# A helical minibinder against ribose 5-phosphate isomerase B

The starting design is a 94-residue minibinder that lays its first two helices against a helical surface of bacterial ribose 5-phosphate isomerase B. All structures and outcomes described here are computed predictions, untested by experiment.

Target sequence: MSKEQVKNIALGADHGAFELKEKLKTYLGVIGYKIIDVGTDSKLPVDYPDFAYKVAKKVVSGECDRGIMLDGAGIGSSMVCNKVKGIRAALCWSPKTIVNSRQHNNANVLTMGSAQHDETDVFSMAKLWLETDFEGGRHWPRINKMMSIEKK

Starting design: ETEFQKAARRFLEAIEAATSPKEAKTISKAAALFLSIEAREWEKKKENGEDDEESEEELKEMLEFAIKMKKLFKKKLENADDDEDEDEEEEERR

The two are predicted to dock like this:
Amino acid sequence: MSKEQVKNIALGADHGAFELKEKLKTYLGVIGYKIIDVGTDSKLPVDYPDFAYKVAKKVVSGECDRGIMLDGAGIGSSMVCNKVKGIRAALCWSPKTIVNSRQHNNANVLTMGSAQHDETDVFSMAKLWLETDFEGGRHWPRINKMMSIEKK
Amino acid sequence: ETEFQKAARRFLEAIEAATSPKEAKTISKAAALFLSIEAREWEKKKENGEDDEESEEELKEMLEFAIKMKKLFKKKLENADDDEDEDEEEEERR
């Protein structure tokens, strides 16, 4: 059971992950989250950085508690999100990386490659990620050091 | 009400409230994926020796949900007696 009050989730995808995003939106909504869908809105070609940026902005503004971005491999979206001050975006591809991104690293944005996983795994990893709290404590000094880099 | 029962109820309500066959199809696919996750977690419990009366009840509830979901989705398709969703799906592919 998550102790963090995670309610509002920014959700974005490029065109290749559009249908997966629509299904994930429904799933997360049913299990209790409010989804702020930043697009894309169709299978028509788009540039993934635009949507990764929108996800990141929803998180840093405080409108959303966490963000999830889907593209083909998830790699470029993680890079884009991490250029936004205040973001700790983690590309995850397994339950272990999901848990580590939250418990140890306090990631506030998750990126995943829609082409890298079965849809069941994407759903399972997204749910796990949203339910996993940051452990705090001894991890805070490293997080503070990480965040200080963007101030340099 | 368990977290499974709550989610299952909400999925059925969402399918019933769907205003188009395409919307009902999207929700039904999401519900099927949810059920796959629950079934996978159930299998893990059984592998860990948690095969008891509570485990059997959980399986029964998953089966009942699957049956209800299929019946409700078929009903939504029967009420859509034209080819509207096929036309939209074909257009989306282009």
């Amino acid at each position: 059971m998550s102790k963090e009050q995670v309610k509002n989730i920014a959700l974005g995808a490029d065109h290749g992950a559009f249908e997966l995003k629509e299904k994930l939106k429904t799933y997360l909504g049913v299990i209790g989250y409010k989804i702020i869908d930043v697009g894309t809105d169709s299978k028509l070609p788009v540039d993934y950085p635009d949507f990764a940026y929108k996800v990141a902005k929803k998180v840093v503004s405080g409108e959303c508690d966490r963000g999830i971005m889907l593209d083909g491999a998830g790699i470029g979206s993680s890079m884009v999100c991490n250029k936004v001050k205040g973001i700790r975006a983690a590309l995850c591809w397994s339950p272990k990386t999901i848990v580590n991104s939250r418990q140890h690293n306090n990631a506030n944005v998750l990126t995943m490659g829609s082409a890298q996983h079965d849809e069941t795994d994407v759903f399972s990893m997204a749910k796990l990620w949203l339910e996993t709290d940051f452990e705090g404590g001894r991890h805070w000094p490293r997080i503070n050091k990480m965040m200080s880099i963007e101030k340099k | 009400e368990t977290e499974f029962q709550k989610a299952a109820r909400r999925f059925l309500e969402a399918i019933e409230a769907a205003t188009s066959p395409k919307e009902a199809k999207t929700i039904s696919k999401a519900a099927a994926l949810f059920l796959s996750i629950e079934a996978r977690e159930w299998e893990k419990k059984k592998e860990n020796g948690e095969d008891d009366e509570e485990s059997e009840e959980e399986l029964k509830e998953m089966l009942e949900f699957a049956i209800k979901m299929k019946k409700l989705f078929k009903k939504k398709l029967e009420n859509a007696d034209d080819d509207e969703d096929e036309d939209e799906e074909e257009e989306e592919r282009r």

The binder's second helix supplies most of the interface. Its Thr26, Ile27, Lys29 and Ala30 cover target Glu22, Lys23 and Thr26. Farther along, its Leu33, Phe34 and Ile37 meet the surface around target Tyr27 and Phe123, and its Arg40 pairs with target Asp121. From the first helix, binder Arg10 and Phe11 reach target Val30.

Each design makes replacements in the parent sequence, meaning the best binder found up to that point.

## 1. Ala30Glu/Leu33Met/Phe34Leu/Glu92Gln

In the parent sequence, Ala30 rests on target Lys23 and Thr26, Leu33 on target Glu119, Thr120 and Phe123, and Phe34 on target Tyr27. Glu92, in the binder's third helix, has no lasting contact. The predicted change in binding is a large decrease.

The variant takes up no reliable position on the target. A charged glutamate may fit poorly in the space of an alanine methyl group, although its effect cannot be separated from the others.

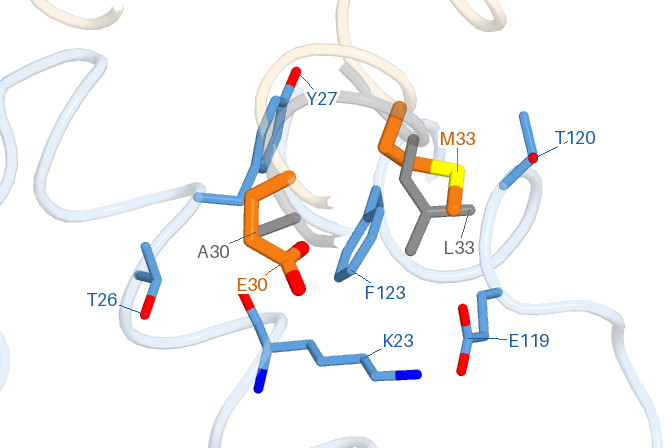
Ala30Glu and Leu33Met, with old side chains in gray and new ones in orange, beside target residues in blue, including Lys23, Thr26 and Phe123. The close-ups each come from a single predicted structure, whose polar contacts are dashed; the description keeps to bonds found in a majority of the models.

## 2. Thr26Asn/Leu33Tyr

Binder Thr26 lies against target Glu22 and Lys23, while Leu33, two turns on, covers target Glu119, Thr120 and Phe123. Predicted affinity declines steeply from that of the parent sequence.

No binding arrangement emerges with confidence. Asparagine lacks threonine's methyl group, and tyrosine puts a long, rigid ring where leucine fitted, so either could disturb the packing.

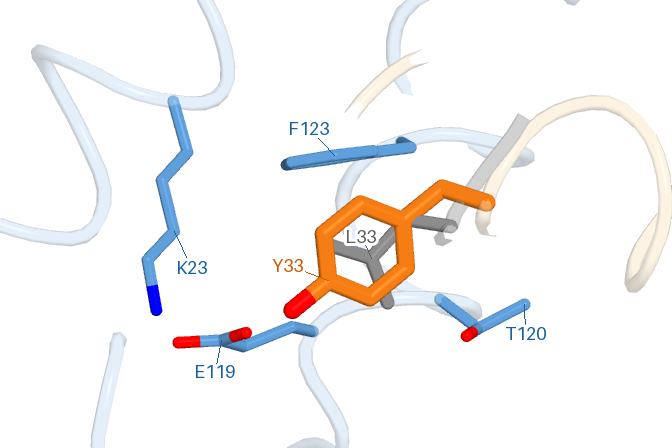
Leu33Tyr beside target Lys23, Glu119, Thr120 and Phe123.

## 3. Lys6Ile

Lys6, in the binder's first helix, makes no persistent contact with the target. Carrying Lys6Ile, the modelled complex appears more stable than that of the parent sequence, and the replacement is carried forward.

Isoleucine also stays off the target, but binder Ala30 gains contact with target Phe123. The benefit is presumably indirect, perhaps a small change in how the helices settle.

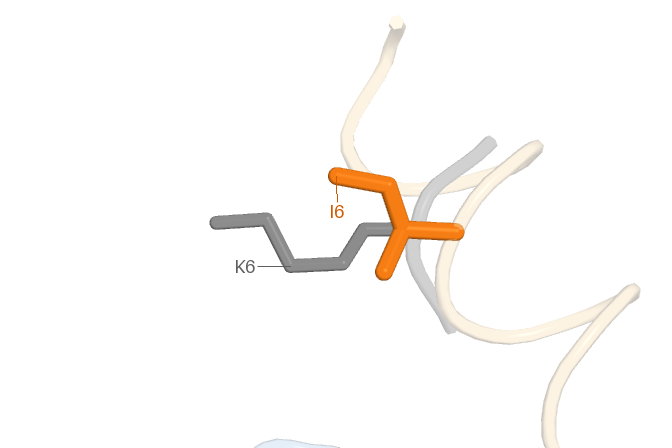
Lys6Ile, with no target residue near enough to be drawn.

## 4. Arg10Val/Ile37Tyr

Binder Arg10 lies on target Val30 and donates a hydrogen bond to its backbone. Binder Ile37 nestles against target Tyr27 and Phe123. The variant is predicted to be highly detrimental to binding.

Its placement becomes uncertain. Valine's side chain cannot make the hydrogen bond, and tyrosine may crowd the target's aromatic rings. Either or both could be responsible.

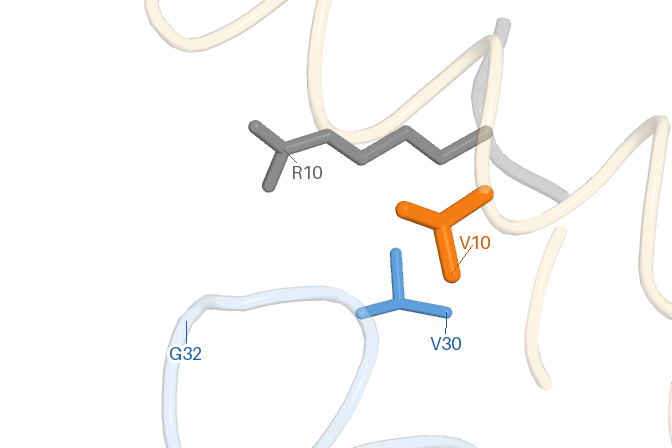
Arg10Val beside target Val30 and Gly32.

## 5. Phe34Leu/Ser36Gly

In the binder's second helix, Phe34 leans on target Tyr27 and Ser36 only grazes target Thr120. Grafting these replacements onto the parent sequence greatly loosens its predicted grip.

The new contacts cannot be assigned reliably. Leucine keeps the hydrophobic character of phenylalanine but gives up its broad aromatic face, which may matter against a tyrosine. Glycine could also make the helix more flexible.

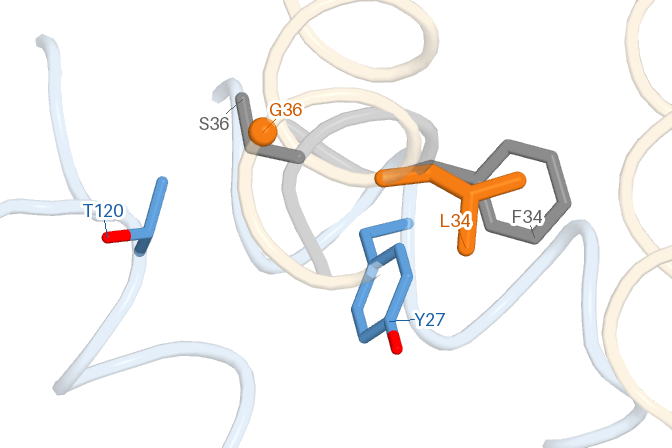
Phe34Leu and Ser36Gly beside target Tyr27 and Thr120.

## 6. Ala30Ile/Ile37Ala

Binder Ala30 now touches target Lys23, Thr26 and Phe123, and binder Ile37 touches target Tyr27 and Phe123. With the two side chains exchanged, the binder is expected to interact far more weakly than the parent sequence.

No well-defined complex results. The composition is unchanged, but the exchange probably puts bulk where the helices approach closely and leaves a hollow beside the aromatic rings.

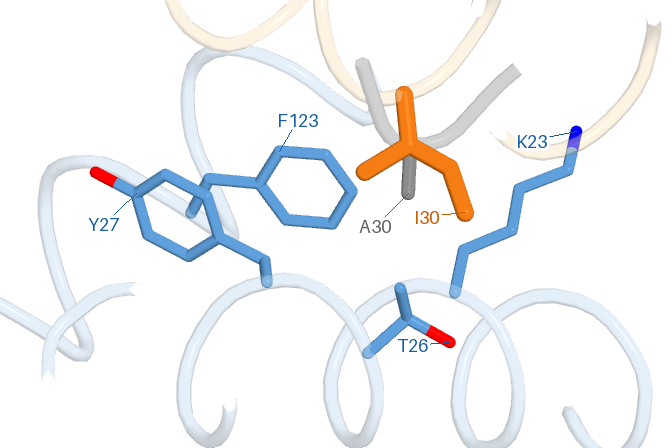
Ala30Ile beside target Lys23, Thr26, Tyr27 and Phe123.

## 7. Leu33Tyr/Glu92Lys

Binder Leu33 sits on target Glu119, Thr120 and Phe123, whereas binder Glu92 has no regular partner. Computed binding decreases sharply.

The binder again finds no dependable seat. Both designs containing Tyr33 have fared badly with different companions, which suggests that the ring is too large for this site, although neither tests it alone.

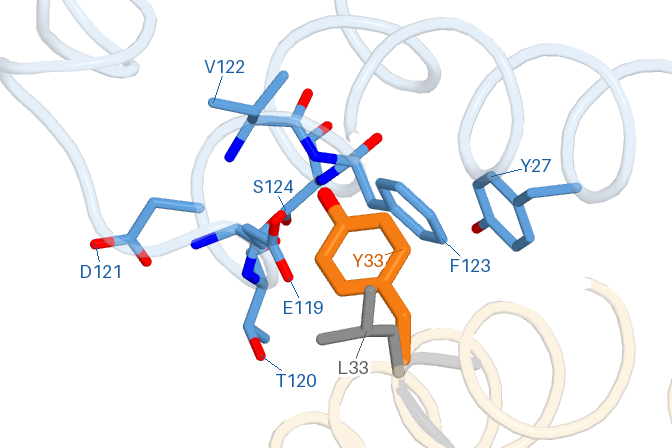
Leu33Tyr laid onto the parent's pose, among target residues including Tyr27, Glu119, Thr120 and Phe123.

## 8. Phe11Leu/Thr26Glu/Ile27Glu/Leu33Val

On the binder, Phe11 meets target Tyr27 and Val30, Thr26 meets target Glu22 and Lys23, and Ile27 meets target Thr26. Leu33 occupies its site by target Phe123. Modelled affinity falls far below that of the parent sequence.

The mode of binding is unresolved. Two hydrophobic side chains shrink and a third becomes charged, which plausibly erodes packing. The new Glu26 may also repel target Glu22.

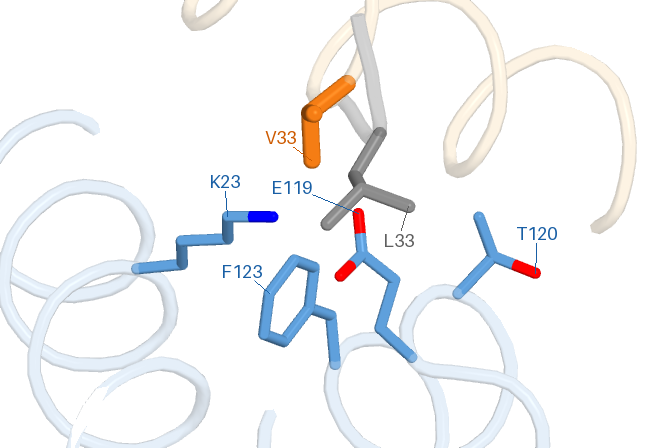
Leu33Val beside target Lys23, Glu119, Thr120 and Phe123.

## 9. Leu33Gly

This replacement removes the side chain that covers target Glu119, Thr120 and Phe123. The predicted complex appears less stable than that of the parent sequence.

Glycine merely brushes target Thr120 and Phe123. Binder Ala30 trades target Phe123 for Tyr27, and binder Lys29 comes close to the similarly charged target Lys23. In this parent, the cost may reflect that altered seating as much as the missing leucine.

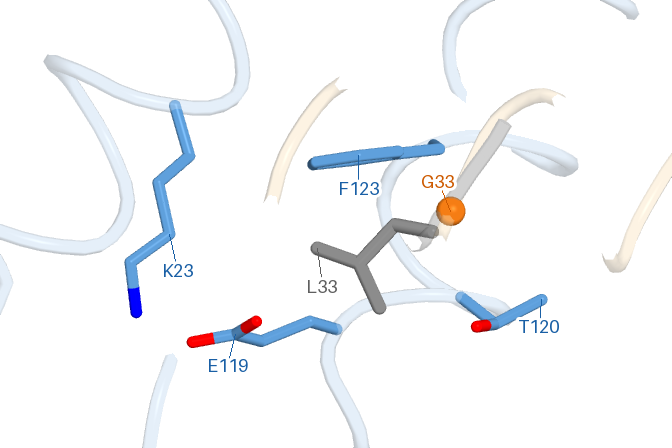
Leu33Gly beside target Lys23, Glu119, Thr120 and Phe123.

## 10. Ser36Gly/Ile37Val

Binder Ser36 lightly touches target Thr120, and its neighbour Ile37 lies against target Tyr27 and Phe123. The pair is predicted to benefit binding, and both replacements enter the parent sequence.

Gly36 keeps the light touch, Val37 rests on target Phe123 and Ser124, and binder Glu41 gains a salt bridge to target Lys127. Smaller side chains may let this end of the helix settle better, though neither can be credited alone. The tolerance of Gly36 here points to Phe34Leu as the likelier problem in design 5.

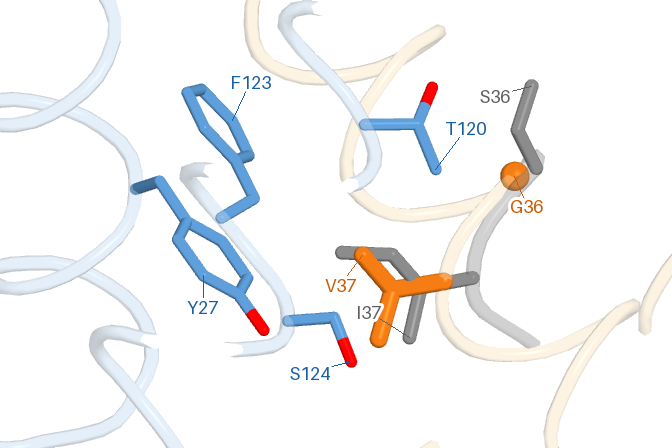
Ile37Val and Ser36Gly beside target Tyr27, Thr120, Phe123 and Ser124.

## 11. Ala30Tyr/Glu38Ala/Arg40Glu/Glu41Trp

In this parent, Ala30 touches target Lys23 and Thr26, and Glu38 and Glu41 both pair with target Lys127. Binder Arg40 lies on target Thr120 and bridges to target Asp121. A large decrease in binding is predicted.

No convincing docked structure remains. The replacements remove the charges facing target Lys127, set an acid opposite target Asp121 and put a large ring in alanine's place. Any of these could contribute.

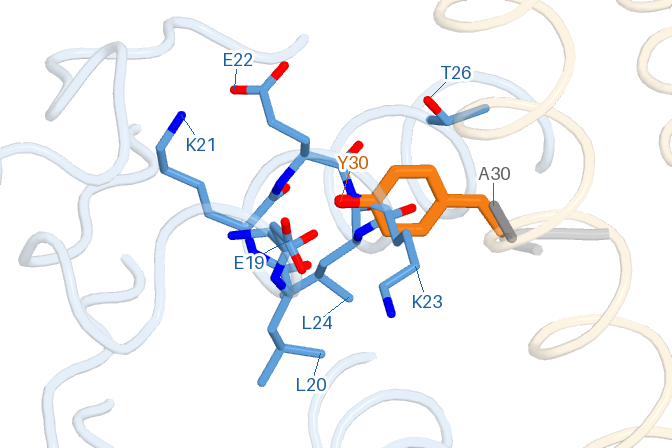
Ala30Tyr laid onto the parent's pose, among target residues including Glu22, Lys23 and Thr26.

## 12. Ala80Thr/Glu86Asp

Both residues belong to the binder's third helix, and neither holds a contact with the target. Predicted affinity shows no real departure from the parent sequence, which is retained.

The new side chains likewise stay clear of the interface, which probably explains why these modest changes matter so little.

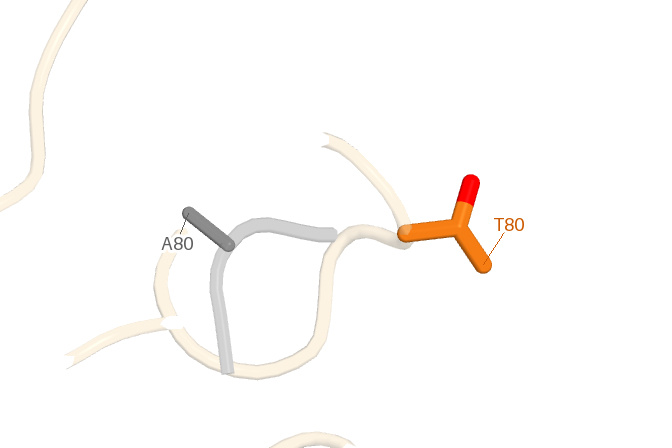
Ala80Thr, with the old binder laid onto the new pose and no target residue near enough to be drawn.

## 13. Phe11Ile/Lys29Gly/Phe34Leu/Arg94Trp

Binder Phe11 and Phe34 both touch target Tyr27, with Phe11 also reaching target Val30. Binder Lys29 lies along target Lys23, and the terminal Arg94 has no steady partner. The computed complex appears much less stable than that of the parent sequence.

The binder cannot be placed with confidence. Losing both aromatic partners of target Tyr27 is a likely cause, consistent with the other designs containing Phe34Leu.

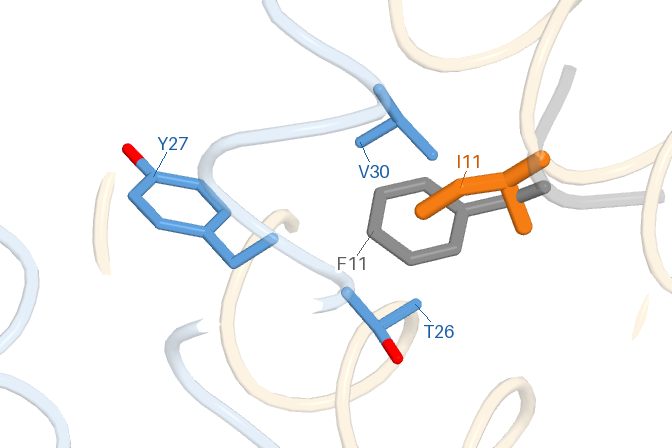
Phe11Ile beside target Thr26, Tyr27 and Val30.

## 14. Ala30Gly/Leu33Ile/Gly36Tyr/Arg40Phe

Along the binder's second helix, Ala30 meets target Lys23 and Thr26, and Leu33 meets target Glu119, Thr120 and Phe123. Binder Gly36 skims target Thr120, while Arg40 rests on it and pairs with target Asp121. The computed effect on binding is severely detrimental.

No trustworthy interface can be described. Phenylalanine cannot replace the salt bridge, and the other changes reshape the packing face, so the damage may have several sources.

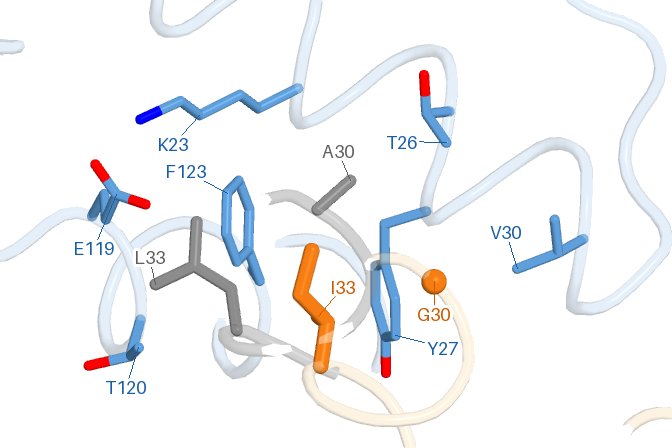
Leu33Ile and Ala30Gly beside target residues including Lys23, Thr26, Thr120 and Phe123.

## 15. Lys29Gly/Glu50Gly/Ile67Val/Glu89Asp

Binder Lys29 lies against target Lys23. Glu50, in a binder loop, and Ile67 and Glu89, in the third helix, make no sustained target contact. Grafting these replacements onto the parent sequence improves its predicted grip, and all four are kept.

Gly29 scarcely reaches target Lys23. Removing a positive charge from beside another is a reasonable explanation, but the three changes outside the interface may contribute.

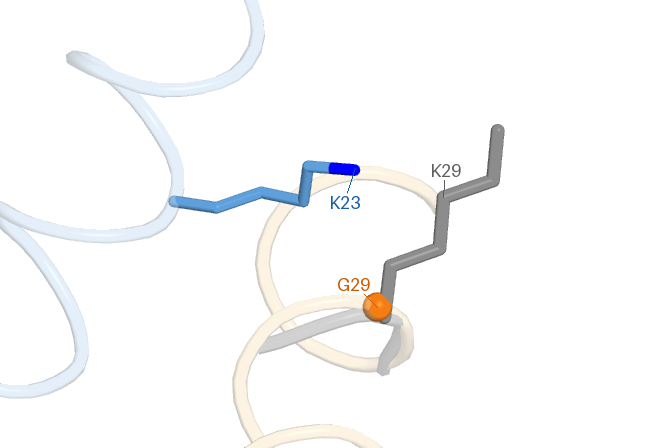
Lys29Gly beside target Lys23.

## 16. Leu33Gly

In the current parent sequence, Leu33 touches target Lys23 as well as Glu119, Thr120 and Phe123. Carrying glycine instead, the binder forms a predicted interaction that roughly matches the parent's. Leucine is retained.

Glycine again makes only glancing contact with target Thr120 and Phe123, yet the penalty of design 9 is absent. One possible reason is that binder Lys29 is no longer there to approach target Lys23, though the two parents also differ elsewhere.

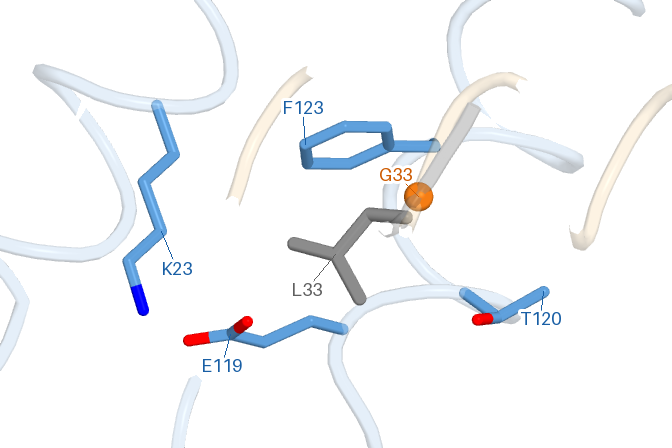
Leu33Gly beside target Lys23, Glu119, Thr120 and Phe123.

## 17. Ala14Leu

Ala14, one turn beyond Phe11 in the binder's first helix, has no consistent target contact. Predicted binding increases, and the replacement joins the parent sequence.

Leucine just reaches target Thr26 and Val30. It may extend the edge of the hydrophobic interface or support the binder's own packing, since such faint contacts give only a partial explanation.

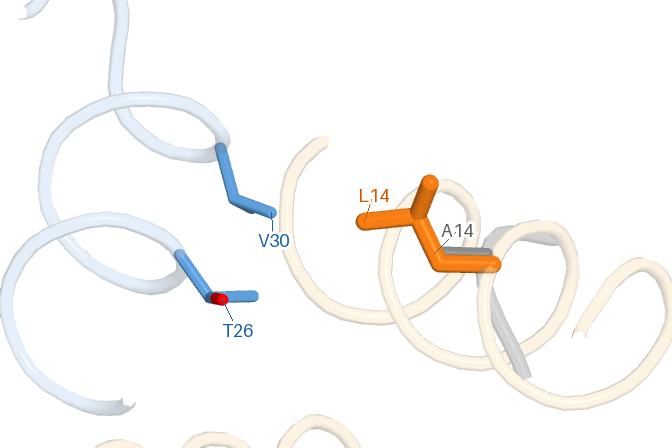
Ala14Leu beside target Thr26 and Val30.

## 18. Val37Leu

Binder Val37 rests on target Phe123 and Ser124. Expected affinity stays about level with the parent sequence, so valine remains.

Leucine adds contact with target Thr120, but binder Glu38 and Glu41 lose their salt bridges to target Lys127. The extra packing and the lost charge pairing may cancel.

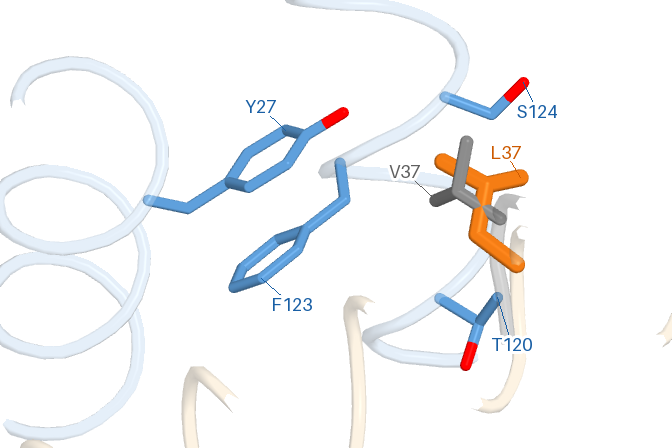
Val37Leu beside target Tyr27, Thr120, Phe123 and Ser124.

## The final design

The best sequence is design 17, which is predicted to bind far better than the start. It carries Lys6Ile/Ala14Leu/Lys29Gly/Ser36Gly/Ile37Val/Glu50Gly/Ile67Val/Glu89Asp, and its interface is modelled with confidence.

Final sequence: ETEFQIAARRFLELIEAATSPKEAKTISGAAALFLGVEAREWEKKKENGGDDEESEEELKEMLEFAVKMKKLFKKKLENADDDEDEDEDEEERR

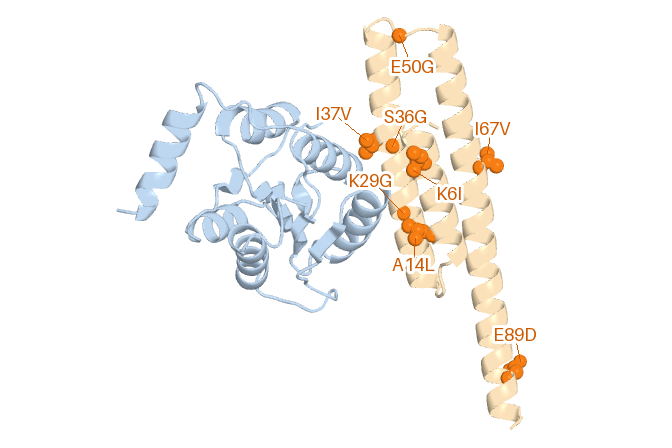
The final complex, with the target in pale blue, the binder in pale orange and side chains that differ from the start as orange spheres.

## What this target wants from a binder

The predictions favor a closely fitted hydrophobic face over target Tyr27, Val30 and Phe123. On the binder, this means aromatic rings at 11 and 34, a small alanine at 30, and a modest aliphatic side chain such as valine at 37. Leucine suits position 33, where glycine is tolerated in only one of two backgrounds. Leucine at 14 and isoleucine at 6 each improve predicted binding despite little or no direct contact.

Around this face, the favored designs keep binder Thr26 and Ile27 against target Glu22, Lys23 and Thr26. They also keep the polar anchors: binder Arg10 to the backbone of target Val30, binder Arg40 to target Asp121, and binder Glu38 and Glu41 to target Lys127. Glycine is accepted at 29 and 36.

The predictions argue against bulk or charge at 30, tyrosine at 33 or 37, loss of the phenylalanines or arginines, and possibly a positive charge beside target Lys23. Most of these cautions come from replacements made together, so they describe the face as a whole more securely than any single position.